Q: The target is the magnesium transporter MgtE intracellular domain-containing protein from Candidatus Woesebacteria: MSKLFYDHLITLDNLEREISKITETPEEKEEIWQIIDEMVHHRVLGCILDRLPKEHHHQFLSLFYECPYDEKILQFIEELVEDDIEDLIKKETKVFSQEILQEIFRKG

The starting minibinder is: DEEEEESDKSKSLKKILIALYMESAKKLYEYLKKIISDDDDDDDEDLEYMLEEMEEKYYEFKEFLQQFL

The two are predicted to dock like this:
Amino acid sequence: MSKLFYDHLITLDNLEREISKITETPEEKEEIWQIIDEMVHHRVLGCILDRLPKEHHHQFLSLFYECPYDEKILQFIEELVEDDIEDLIKKETKVFSQEILQEIFRKG
Amino acid sequence: DEEEEESDKSKSLKKILIALYMESAKKLYEYLKKIISDDDDDDDEDLEYMLEEMEEKYYEFKEFLQQFL
């Protein structure tokens, strides 16, 4: 996965292991993982934007665009969001991972 | 084709993932458009580039899915 400010909050080891079982080549695995990585990115940003006050959305996205791996981005969000944003991100990515695992195990 | 192999499982998953990706990308894209629309800031060009990059990826995946039709 790309190095991003929220990487330490997510755990996708089980999903990665299951994807390895159903893919035949490293290229096939990488293609699927790239899609998953992008979806995690979208899910986390959406989760943050849902909670961050509207007047701070532009600044958040500008910080992320400029330096997406900067630890200060999470600090910025935590000072402005009343909810426990780290916990929300962990839950959102866990739900996402479970959704994908269900699709992997869903056999017709 | 009625062949079901391990490769077919990964191809089926990939199609499902891309469809879900396109749905989630559209949602985030709408957030970004609203933010830019509400702000009269000169820095909106950077966010517009971000939107364009997302749209390009979305279009690439849409073309990829069409190859399976």

A: All structures and effects of sequence changes here are computed predictions, not measurements.

Q: Do the binder changes L13->I and L20->D weaken binding?

A: Yes, predicted binding falls sharply. In the parent, these first-helix leucines rest against target I104 and M39, respectively. The variant has no reliable placement, but putting a charged aspartate beside a nonpolar methionine is a plausible cost. Neither change is tested alone.

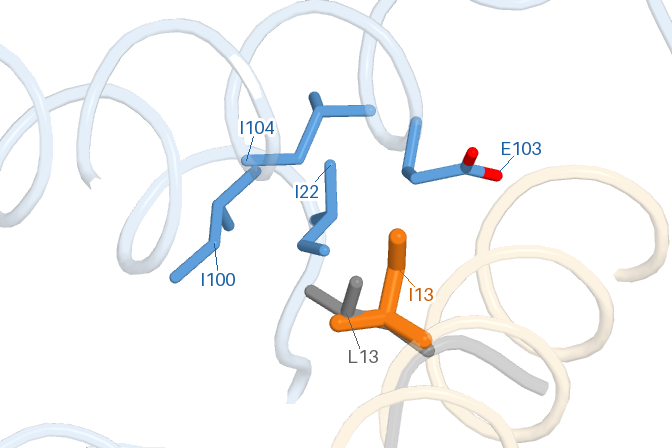
Binder L13->I near target I22, I100, E103 and I104, with the old side chain gray, the new one orange and target residues blue. Each close-up shows one of several predicted models, with close polar atoms joined by dashes; the description keeps to bonds found in a majority of the models.

Q: Is E6->D deleterious to binding?

A: No, it is predicted to be neutral. This first-helix glutamate only grazes target K21, I22 and E24, and the shorter aspartate still brushes the first two, so little seems at stake. The parent stays.

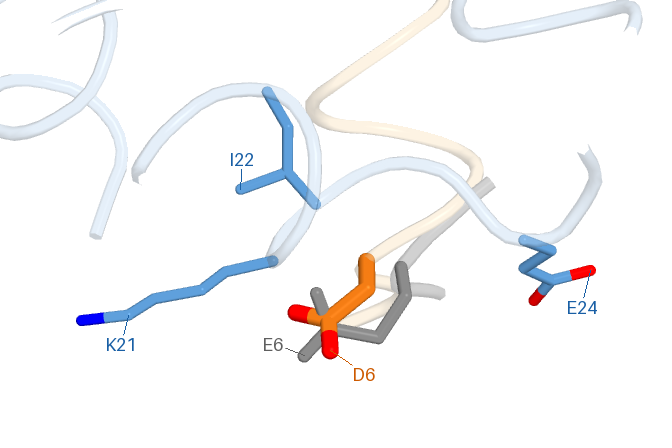
Binder E6->D near target K21, I22 and E24.

Q: I'm deciding whether to order I35->Q. Does it bind better or worse than the parent?

A: Worse; predicted binding drops. Binder I35, late in the first helix, lies against target H57 and H58. The variant cannot be placed with confidence, though polar glutamine may cover those rings less well than isoleucine.

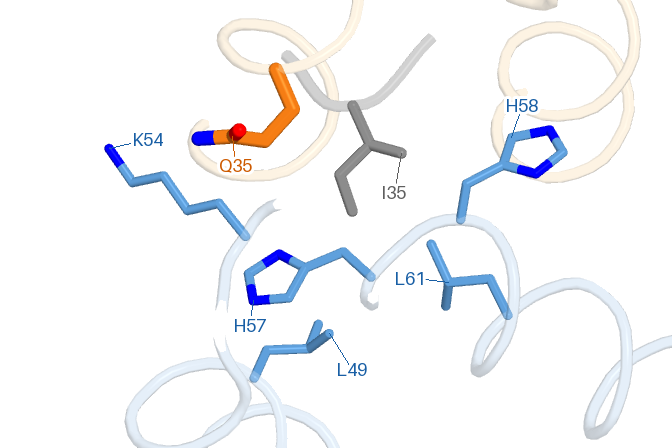
Binder I35->Q near target H57, H58 and L61.

Q: Is the design with E2->F, S10->A, L20->M and L47->I predicted to improve on the parent?

A: Yes, and it becomes the parent. Binder A10 trades serine's hydrogen bond to target E28 for packing, M20 only skims target M39, F96 and E99, and I47 in the second helix keeps target H58 and L61. Binder F2 finds no steady partner, while S24 gains a hydrogen bond to target H42. No single change can take the credit.

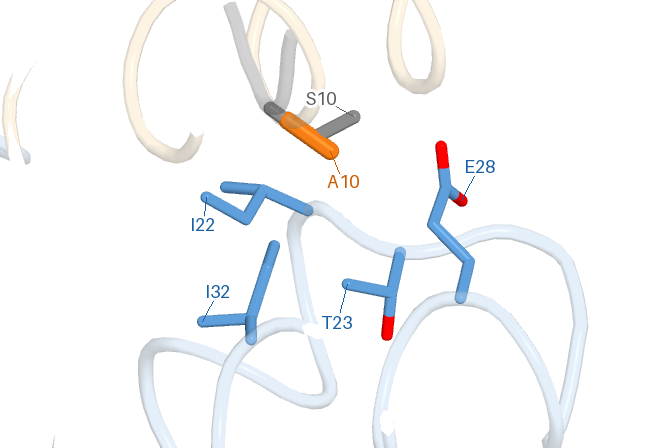
Binder S10->A near target I22, E28 and I32.

Q: If a design with E6->D, L13->F, M20->L and D46->E were built, would it beat the parent?

A: Probably not; they are predicted to be even, so the parent stays. Binder F13 keeps target I22 and I104 and adds I32, I100 and E103, while binder E46 gains a hydrogen bond to target S62. However, binder D6 sits near the like-charged target E24, and binder L17 loses target I100. Gains and losses may cancel.

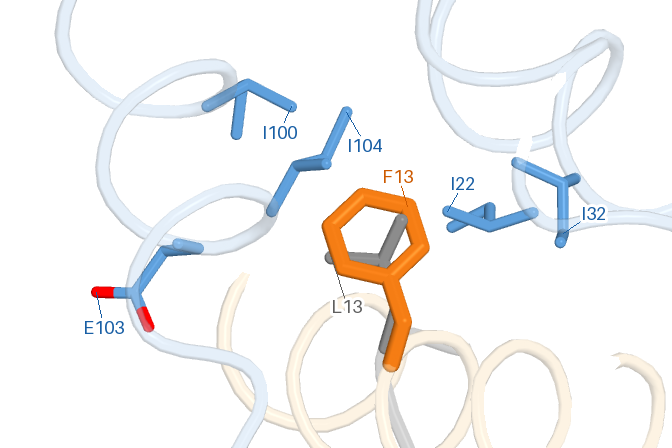
Binder L13->F among target I22, I32, I100 and I104.

Q: What verdict would you give L13->E, I18->V, I35->L and D44->E?

A: Very unfavourable; predicted binding plunges. In the parent, binder L13 touches target I22 and I104, binder I18 meets target I35, and binder I35 and D44 both reach target H58. No dependable complex emerges for the variant. A charge among the target's isoleucines is a likely culprit, though the other changes may contribute.

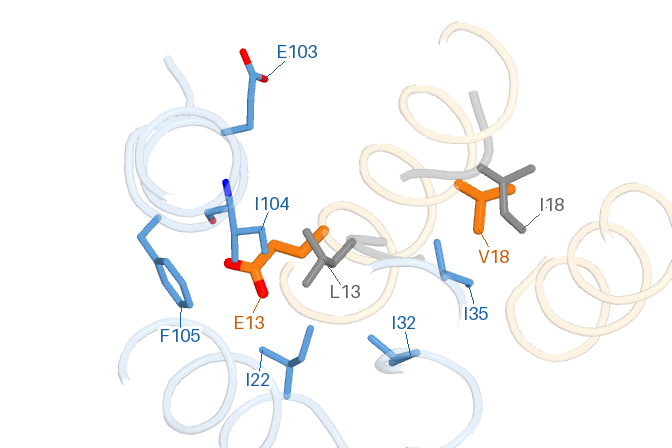
Binder L13->E and I18->V near target I22, I35 and I104.

Q: Do L13->R, S24->D, M50->V and K57->F weaken binding?

A: Yes, greatly, in a prediction that leaves the new contacts uncertain. Binder position 13 again brings a charge to a nonpolar patch. The changes also remove K57's salt bridge to target E38 and alter the partners of target H42 and Y65, so the blame cannot be divided.

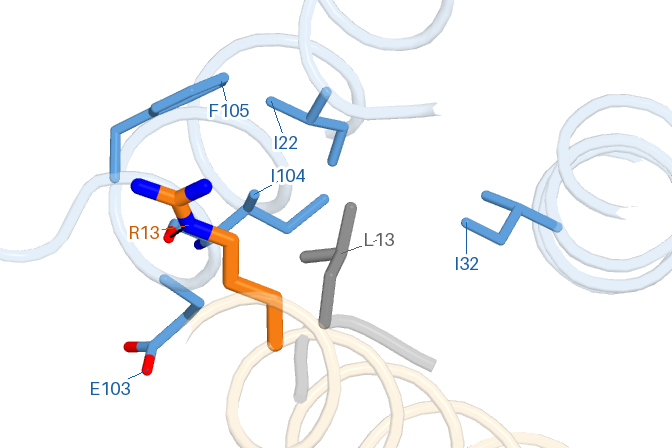
Binder L13->R near target I22, I32 and I104.

Q: Is combining E6->Q, L13->G, K14->R and I47->V deleterious?

A: Yes, it is predicted to be. Lacking a side chain, binder G13 loses target I22 and scarcely reaches I104, while the smaller V47 loses target H58. Binder R14 shifts a salt bridge from target E31 to E28, and binder Q6 stays peripheral. Thinner packing is a reasonable explanation.

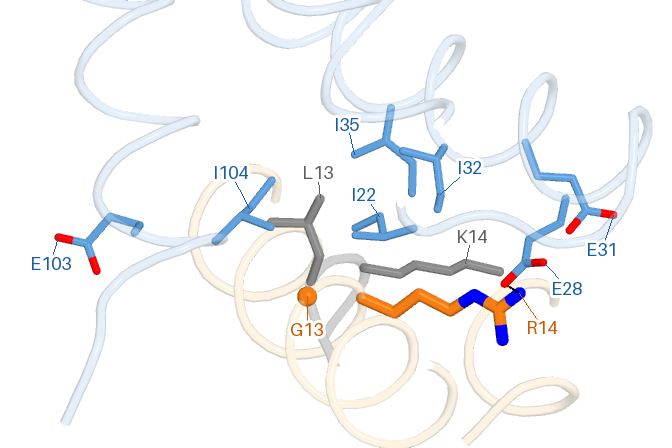
Binder K14->R and L13->G near target I22, E28, E31 and I104.

Q: Does A10->M bind better or worse than the parent?

A: Better; predicted binding improves, and this becomes the parent. Alanine touches only target E28, whereas methionine also reaches E31 and I32. Its long, flexible side chain probably extends the nonpolar patch around binder L13, which now meets target I32 too.

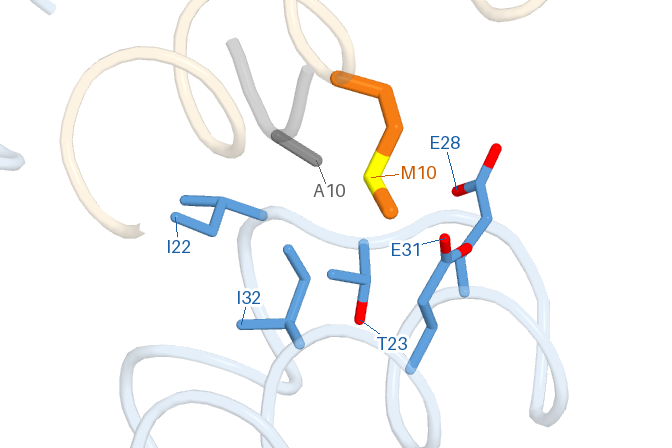
Binder A10->M near target E28, E31 and I32.

Q: Are M20->H, L32->K, D39->E and D43->Y together predicted to be an improvement?

A: No, a large step backward. In the parent, M20 lies against target M39, I100 and E103, binder L32 grazes target L61, and the two loop aspartates hydrogen-bond to target H58, D43 through a backbone contact. The variant's placement is unreliable, but making two nonpolar positions polar may be the trouble.

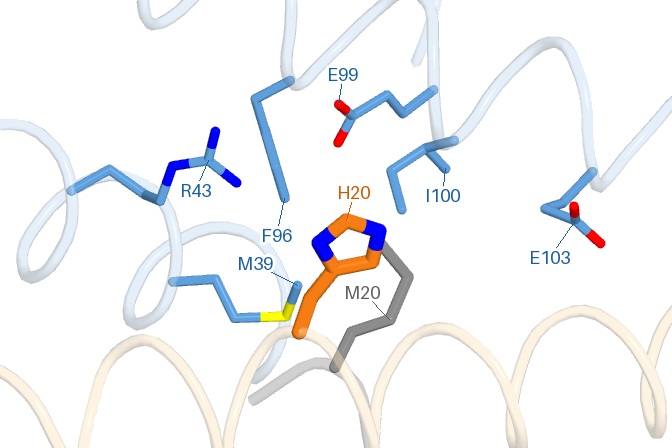
Binder M20->H near target M39, I100 and E103.

Q: If L17->M were built, would it beat the parent?

A: Probably not; it is expected to fall short. This first-helix leucine nestles among target I32, I36, M39 and I104. Methionine keeps only I32 of these and picks up target I35, suggesting that branched leucine fits the hollow better.

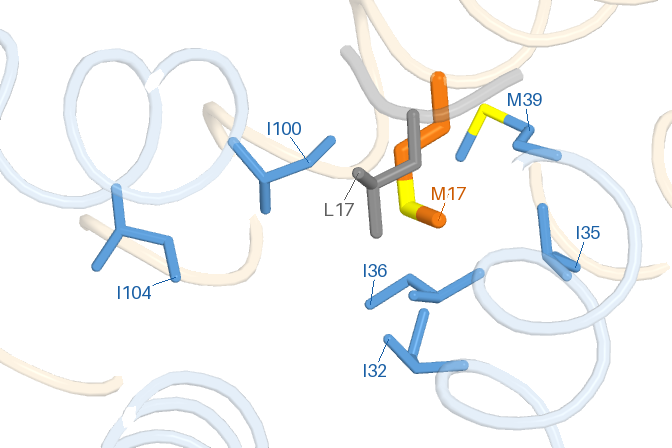
Binder L17->M among target I32, I35, I36, M39 and I104.

Q: What is your verdict on I47->W?

A: Strongly unfavourable; computed binding goes far down. Tryptophan keeps isoleucine's packing with target H58 and L61 and even adds a hydrogen bond to H58, so the local contacts don't explain it. Its bulk may shift the binder, since distant contacts with target I22, E31 and I104 are lost.

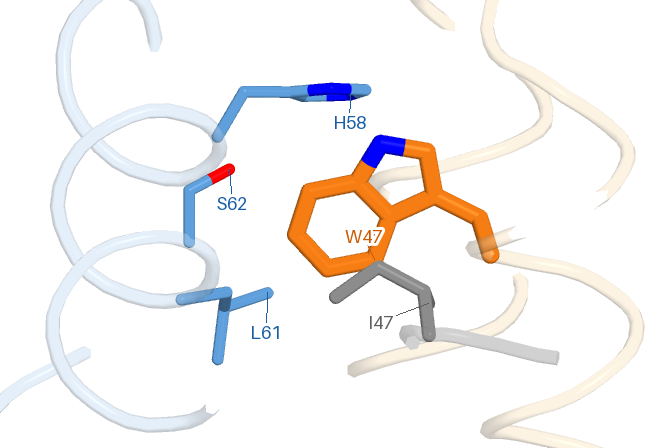
Binder I47->W near target H58, L61 and S62.

Q: Do Y21->W and I35->Q weaken binding?

A: Yes, they are predicted to. Binder W21, midway along the first helix, keeps most of tyrosine's packing and its hydrogen bond to target E38. Binder Q35 hydrogen-bonds to target H57 but no longer rests on H58. Since I35->Q alone is unfavourable in the starting design, it is the likelier cause.

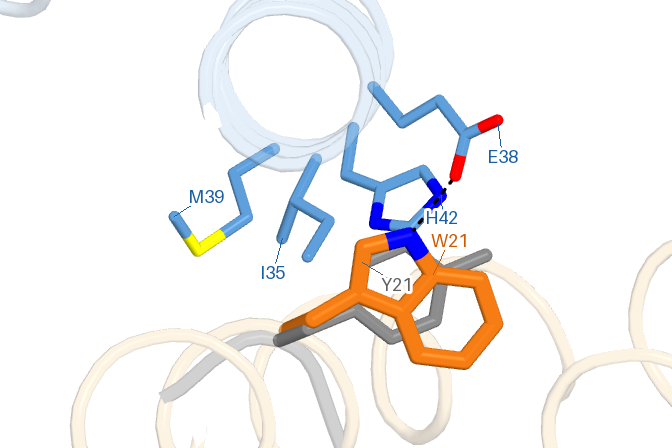
Binder Y21->W near target I35, E38, M39 and H42.

Q: Is I18->L deleterious to binding?

A: Yes, modelled binding declines. This first-helix isoleucine only brushes target I35, and leucine makes no lasting contact. So small a loss hardly explains the result, although binder L13 and K14 also lose packing with target I32 and E31, respectively.

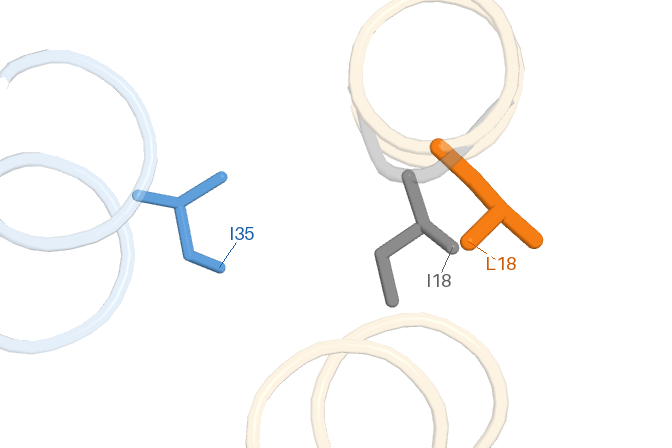
Binder I18->L near target I35.

Q: Suppose I order Y21->W with D42->E. Does it bind better or worse than the parent?

A: Better; predicted binding rises, and both changes carry forward. Like tyrosine, W21 lies across target I35, E38, M39 and H42 and hydrogen-bonds to E38. In the binder's loop, D42 has no regular partner, but the longer E42 hydrogen-bonds to target H58. Binder S24 also settles against target H42. The broader ring, the longer reach or both could be responsible.

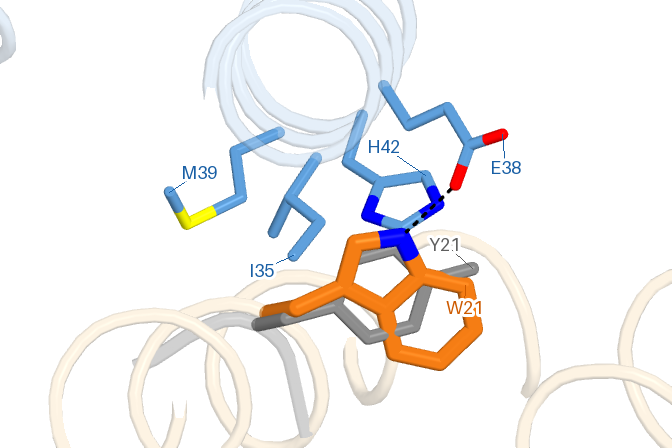
Binder Y21->W beside target I35, E38, M39 and H42.

Q: Is L32->W predicted to improve on the parent?

A: No, it is a large step backward. Both side chains at this first-helix position only skim target L61, which explains little. Further away, binder L13 loses target I22 and I32, and binder L17 loses target I104, so the big ring may disturb how the helix sits.

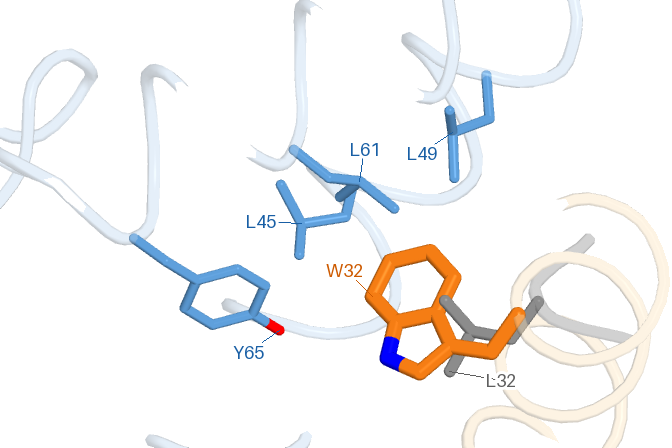
Binder L32->W near target L45, L49, L61 and Y65.

Q: Which design comes out best overall?

A: The one carrying E2->F, S10->M, L20->M, Y21->W, D42->E and L47->I relative to the start. It has a confidently modelled interface and is predicted to bind far better than the starting design: DFEEEESDKMKSLKKILIAMWMESAKKLYEYLKKIISDDDDEDDEDIEYMLEEMEEKYYEFKEFLQQFL

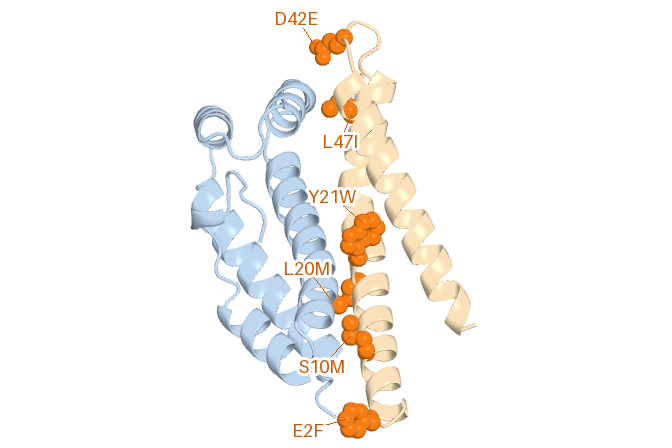
The final complex, with the target pale blue, the binder pale orange and side chains that differ from the start as orange spheres.

Q: What does this target want from a binder?

A: The predictions favour a nonpolar face along the binder's first helix. That means methionine at 10 reaching target I32, leucine or perhaps phenylalanine at 13 against target I22 and I104, and leucine at 17 beside target I36 and M39. They also favour methionine or leucine at binder position 20, an aromatic hydrogen-bond donor at 21 for target E38, and isoleucine at 18. Binder I35 and I47 supply moderately sized packing around target H58.

Polar contacts surround this face in the best model: binder S24 and E42 hydrogen-bond to target H42 and H58, and binder K27, D38 and K57 pair with target D50, K54 and E38.

The predictions argue against tryptophan at binder positions 32 or 47, methionine at 17, leucine at 18 and glutamine at 35. Charges or glycine at 13 and polar residues at 20 also look harmful, though they appear only alongside other changes.